Side-chain edits in a nanobody against a Rhodococcus GntR-family regulatory protein

Target, a GntR-family regulatory protein from Rhodococcus or possibly one domain of it: MADTIGLPEMQLHPSRAVPLYYSLALGIEAAIDDGRISLHDNFESVSVLHHRVRLSAGTVRRAFRHLEERGVVRRTSRSTFTVVALPNSGSTRAASCKELS

Starting nanobody (VHH): EVQLVESGGGVVQPGGSLRLSCVASRIISPSDRMAWYRQTPGNQRDWLATILTSDKTRYADSVKGRFTVSRDNAKNTVYLQMNSLRPEDTALYYCRDQYRNYWGQGTLVTVSS

This is the structural model for those sequences.
Amino acid sequence: MADTIGLPEMQLHPSRAVPLYYSLALGIEAAIDDGRISLHDNFESVSVLHHRVRLSAGTVRRAFRHLEERGVVRRTSRSTFTVVALPNSGSTRAASCKELS
Amino acid sequence: EVQLVESGGGVVQPGGSLRLSCVASRIISPSDRMAWYRQTPGNQRDWLATILTSDKTRYADSVKGRFTVSRDNAKNTVYLQMNSLRPEDTALYYCRDQYRNYWGQGTLVTVSS
Repeated sequence: MADTIGLPEMQLHPSRAVPLYYSLALGIEAAIDDGRISLHDNFESVSVLHHRVRLSAGTVRRAFRHLEERGVVRRTSRSTFTVVALPNSGSTRAASCKELS
Repeated sequence: EVQLVESGGGVVQPGGSLRLSCVASRIISPSDRMAWYRQTPGNQRDWLATILTSDKTRYADSVKGRFTVSRDNAKNTVYLQMNSLRPEDTALYYCRDQYRNYWGQGTLVTVSS
């Protein structure tokens, strides 16, 4: 049984025109790429994570939604997610914007 | 059956060194993503280091500079070289295939003063 994880140490670069949620999503992808976060890892809930990283729950949720749209995570409950693919594996669901419903 | 087997644990004095081995069994080639974790009683497993297919490595801050992960693909083996050991490094050490999500049984390292 895999443990739940928080967010590991990562560098966020939100000071430019890059939205904060996107910076967080890129940071999570980088951690997955280098193995700080593993395939099959289960994240703590958004309600826990946002306190740990001192970001709004909305920002954290939007970051995970971005990752879900890319096929990197899958929602496992209302507020929890699991890593299901590597960001650069070619498993990205590029058609999601064209398939509304 | 166990897919990964750790070995090399034991008792060492502070400041000492150990090399842990993780042998992938008859499951053909080692994963592109192998990692080491450690666990103390009452706590979750802590990530320590990962080695990727490109021989890229990543370390937790707590072990950076003291621990080195390496691999020998011909032997289906991943190593963790641990130097400058401290009593707080006392733990059960696990290797993990992060792609296949297999864990070893663990090997105990005790650093006694």

The site centres on target residues Ile32 to Asp41, where a helix ends at Asp33 and Asp34 and a loop runs through Gly35, Arg36, Ser38 and Leu39 into a strand. The binder meets it with all three CDR loops and with framework residues Arg45 and Trp47. Numbering is sequential along each chain and follows no antibody scheme. All structures and binding effects here come from computation, not experiment. Each mutant is compared with the parent sequence, the best design at that point.

Q98L edits the binder's CDR3, where Gln98 hydrogen-bonds to the backbone of target Gly35 and lies against Ser38, making a backbone hydrogen bond there too. The mutant scores far below the parent sequence. No reliable complex emerges, possibly because a leucine side chain cannot form hydrogen bonds.

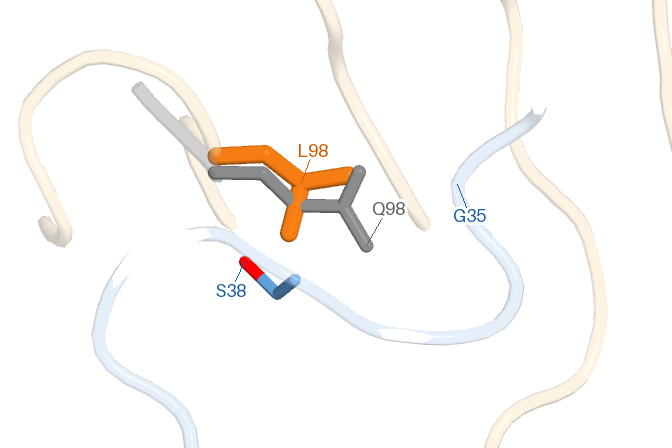
Q98L laid onto the parent pose, with the old side chain gray, the new one orange, and target Gly35 and Ser38 blue. Throughout, dashed lines are the polar contacts of just the one model drawn; the description keeps to bonds found in a majority of the models.

Q98A cuts the same glutamine, beside target Gly35 and Ser38, back to a methyl group. Predicted affinity decreases sharply, and the binder has no dependable placement. Since a small replacement also fails, lost polar contact is a likelier cause than crowding.

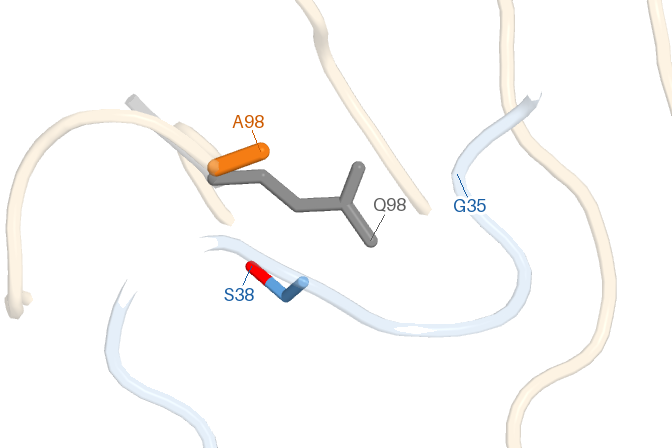
Q98A overlaid on the parent pose beside target Gly35 and Ser38.

L52A shortens a CDR2 leucine that rests against target Asp34. The edit is predicted to be very harmful. The binding geometry becomes uncertain, perhaps because alanine covers too little of the helix end.

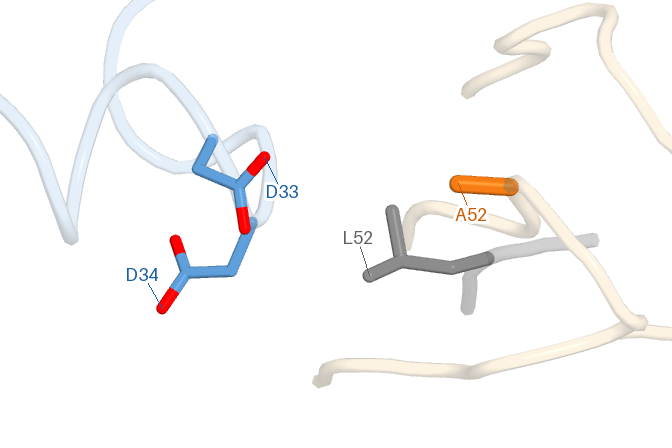
L52A beside target Asp33 and Asp34.

R33Q replaces the CDR1 arginine that hydrogen-bonds to the backbone of target Ile32 and Asp33. This mutant falls far below the parent sequence and yields no trustworthy complex. The end of a helix exposes carbonyl oxygens, which plausibly suit a long, positive donor better than a shorter, neutral one.

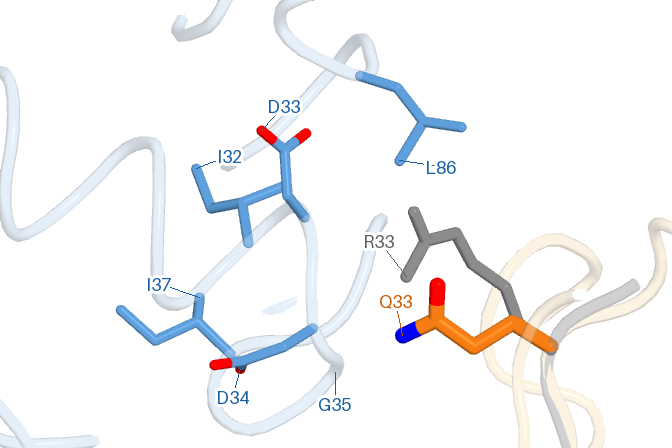
R33Q on the parent pose, near target Ile32, Asp33 and Leu86.

T50Q lengthens a CDR2 threonine that touches target Gly35 and hydrogen-bonds to its backbone. A large decrease in predicted affinity follows, with no clear binding mode. Glutamine can also hydrogen-bond, but it may be too long for so close an approach.

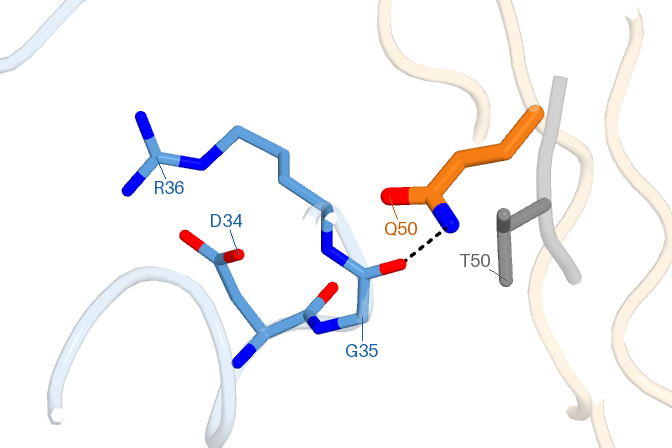
T50Q with target Asp34, Gly35 and Arg36.

L52Y puts a phenol ring in place of the binder leucine that contacts target Asp34. It scores far below the parent sequence. There are no reliable new contacts to inspect, though the ring or its hydroxyl may fit poorly here.

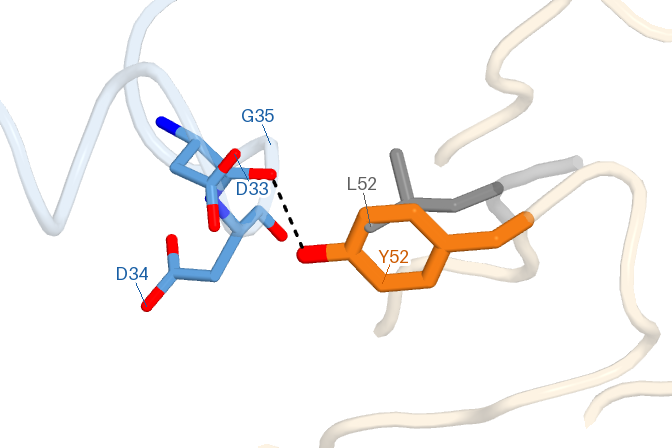
L52Y near target Asp33, Asp34 and Gly35.

R96L changes the CDR3 arginine that forms a salt bridge with target Asp41. The edit is predicted to be severely harmful, leaving the binder's position unresolved. Loss of the charge pair is the likely cause.

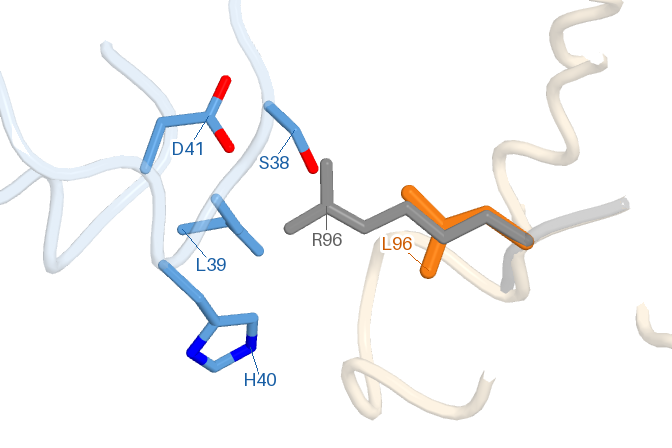
R96L superimposed on the parent pose, with target Ser38, Leu39, His40 and Asp41.

Y99T replaces a CDR3 tyrosine that leans on target Leu39 and makes a backbone hydrogen bond to His40. Predicted affinity decreases. Thr99 keeps the hydrogen bond but loses the Leu39 contact, and binder Leu52 no longer packs against target Asp34. Reduced packing could contribute, though it need not be the cause.

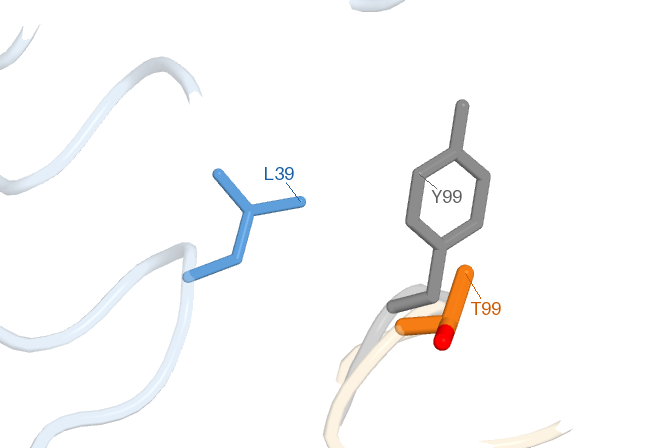
Y99T beside target Leu39.

R33K keeps a positive charge where binder Arg33 bonds to the backbone of target Ile32 and Asp33. The mutant scores far below the parent sequence, without a credible complex. Charge alone appears insufficient, so arginine's reach and its several hydrogen-bond donors probably matter.

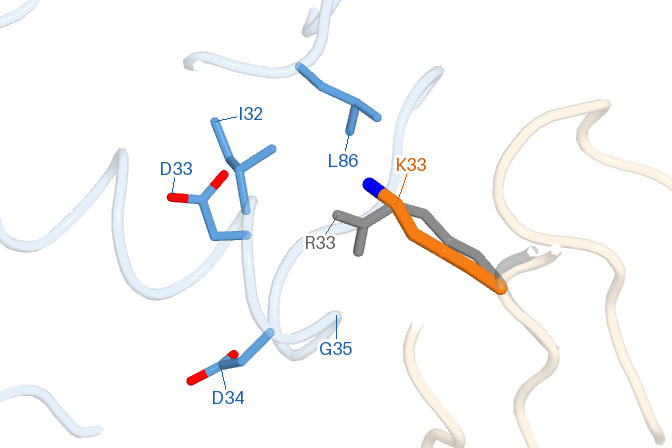
R33K laid onto the parent pose near target Ile32, Asp33 and Leu86.

Q98E turns the binder amide next to target Gly35 and Ser38 into a carboxylate of similar shape. Predicted affinity drops steeply, and no settled arrangement is found. Like leucine and alanine, glutamate has no side-chain donor for a backbone carbonyl, which could explain all three results.

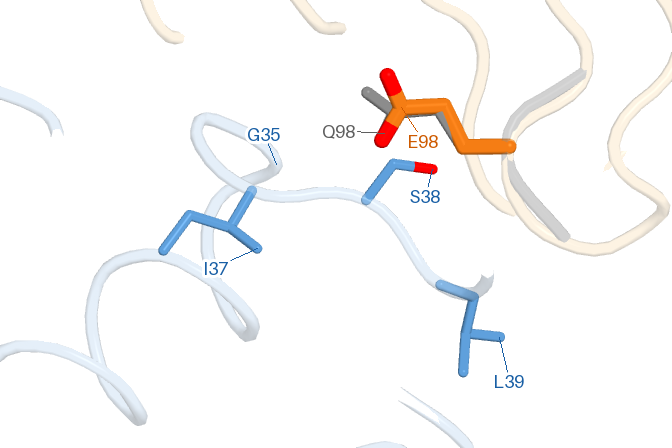
Q98E on the parent pose, with target Gly35, Ile37, Ser38 and Leu39.

R58N edits CDR2, where Arg58 lies against target Asp34 and forms a salt bridge with it, while also sitting near the positive target Arg36. The edit is predicted to be helpful and is carried into the parent sequence. Asn58 still touches Asp34 and now hydrogen-bonds to its backbone. Binder Arg45 gains packing against target Met1, as does binder Trp47 against target Gly35. Relief of charge repulsion, together with the new hydrogen bond, probably outweighs the lost salt bridge.

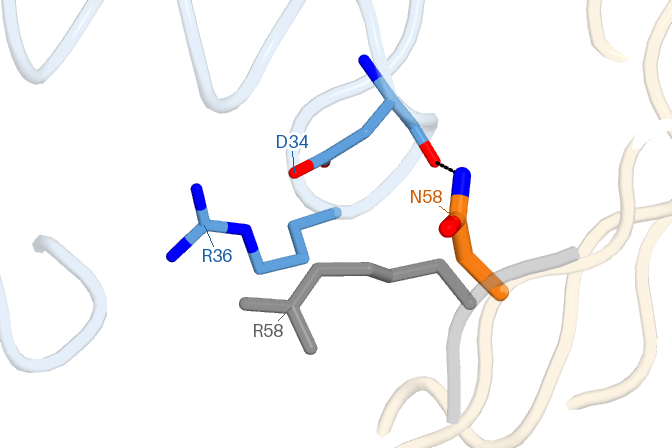
R58N with target Asp34 and Arg36.

R33F places an aromatic ring at binder Arg33, which in the new parent sequence touches target Leu86 as well as bonding to the Ile32 and Asp33 backbone. The predicted effect is very harmful, and the complex is poorly defined. Any hydrophobic contact with Leu86 seems unable to replace the hydrogen bonds.

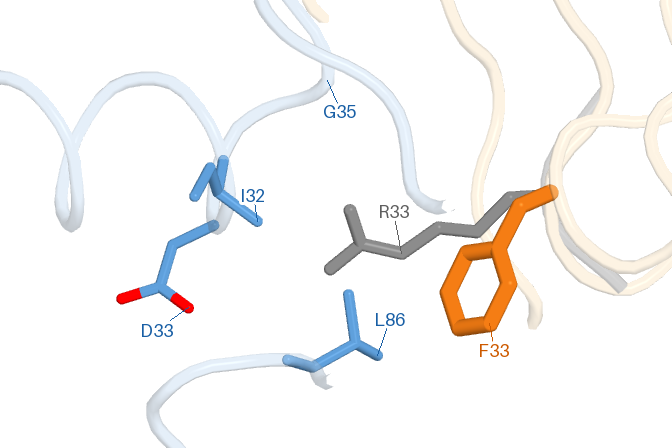
R33F overlaid on the parent pose, with target Ile32, Asp33, Gly35 and Leu86.

Y99S puts a small polar residue where binder Tyr99 meets target Leu39 and His40. The edit is predicted to be harmless, scoring about level with the parent sequence, and is not kept. The backbone bond to His40 survives, while packing on Leu39 and between binder Leu52 and target Asp34 disappears. Threonine loses the same contacts in the earlier parent sequence, so these losses do not explain the differing outcomes.

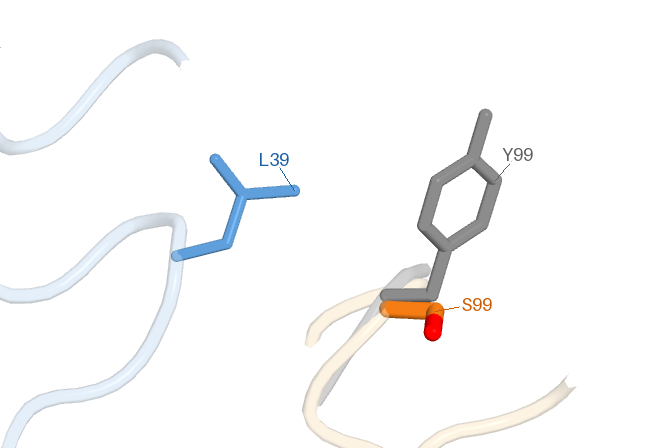
Y99S next to target Leu39.

R33G removes the binder side chain that reaches target Ile32, Asp33 and Leu86. Predicted affinity decreases greatly, and the binder cannot be placed with confidence. As with the other replacements here, loss of arginine's hold on the helix end is the simplest reading.

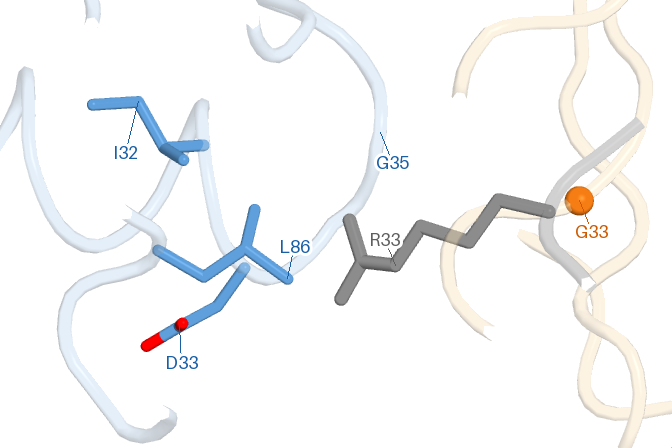
R33G with target Ile32, Asp33, Gly35 and Leu86.

N58D adds a negative charge where binder Asn58 touches target Asp34 and bonds to its backbone. The mutant scores far below the parent sequence and gives no convincing binding mode. Aspartate lacks the amide donor and is probably repelled by Asp34.

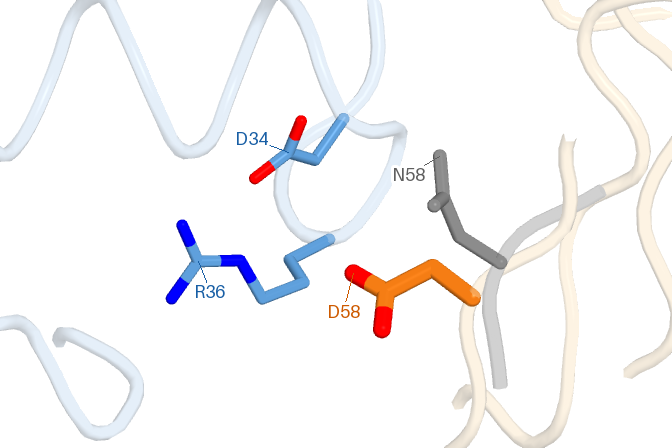
N58D beside target Asp34 and Arg36.

Y99I substitutes a branched hydrocarbon for the binder tyrosine that contacts target Leu39 and bonds through the backbone to His40. Predicted affinity increases, and the edit joins R58N in the parent sequence. Ile99 retains only the His40 bond, and binder Arg45 loses its contact with target Met1. The contacts do not account for the gain, although isoleucine might favor a suitable CDR3 shape.

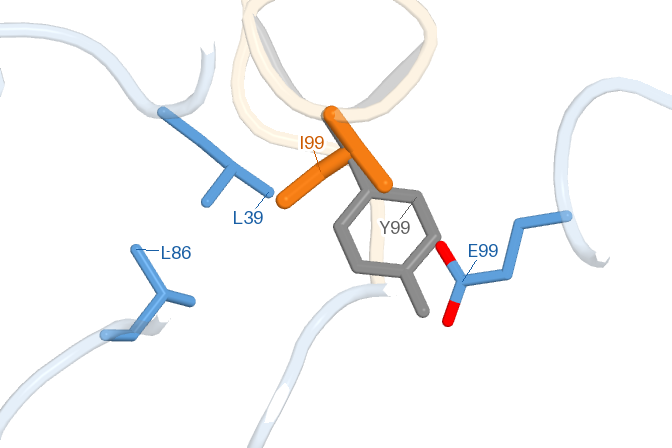
Y99I with the earlier binder laid onto the new pose, near target Leu39, Leu86 and Glu99.

L52F enlarges binder Leu52, which now only grazes target Asp33 and Asp34. Predicted affinity is essentially unchanged, so leucine stays. Phe52 packs against Asp34, but binder Arg33 loses its hydrogen bond to the target Asp33 backbone, and the two effects may cancel. The contrast with tyrosine could reflect its hydroxyl, though the parent sequences also differ.

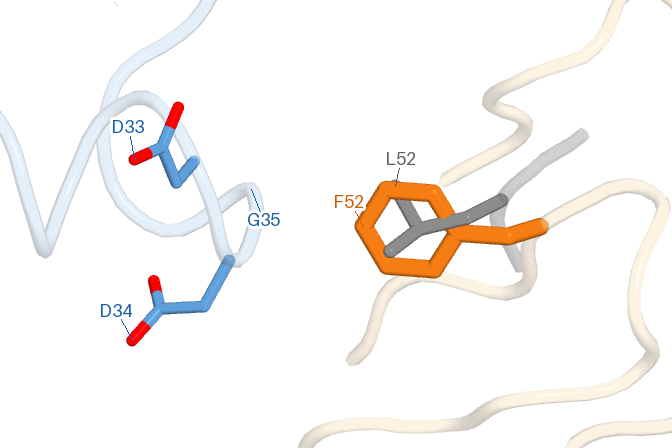
L52F with target Asp33, Asp34 and Gly35.

The best design carries R58N and Y99I and scores above the starting nanobody, with moderate confidence in its predicted interface.

Final sequence: EVQLVESGGGVVQPGGSLRLSCVASRIISPSDRMAWYRQTPGNQRDWLATILTSDKTNYADSVKGRFTVSRDNAKNTVYLQMNSLRPEDTALYYCRDQIRNYWGQGTLVTVSS

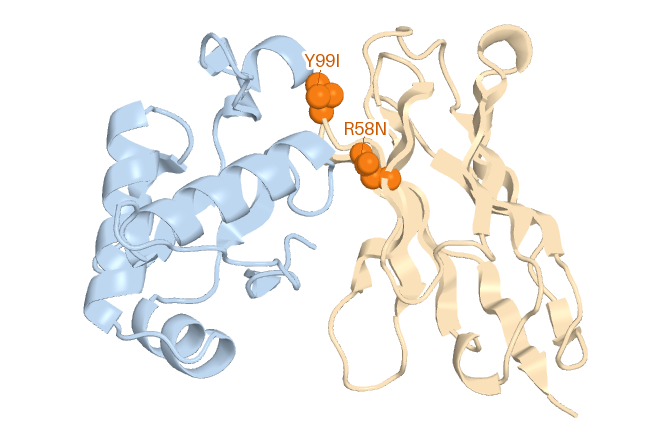
The whole final complex, with the target pale blue, the binder pale orange, and the side chains changed by R58N and Y99I as orange spheres.

Against this target, the predictions favor a binder that hydrogen-bonds to the exposed backbone of the helix end and the following loop. On the binder, that means arginine at 33 for target Ile32 and Asp33, a compact threonine at 50 and glutamine at 98 for target Gly35, and neutral asparagine at 58 for target Asp34. Binder Arg96 pairs with target Asp41 and, in the final model, also hydrogen-bonds to Ser38. Framework Arg45 pairs with target Asp3, and Trp47 covers target Gly35 and Arg36, but neither binder residue is tested by an edit.

Binder position 99 bonds through its backbone and is more forgiving, with isoleucine the best residue tried. Position 52 accepts leucine or phenylalanine, whereas alanine and tyrosine score poorly. The predictions argue against replacing Arg33 even with lysine, removing the donor at 98, lengthening Thr50, making position 96 hydrophobic, or placing either charge at 58, near both the target's Asp34 and its Arg36.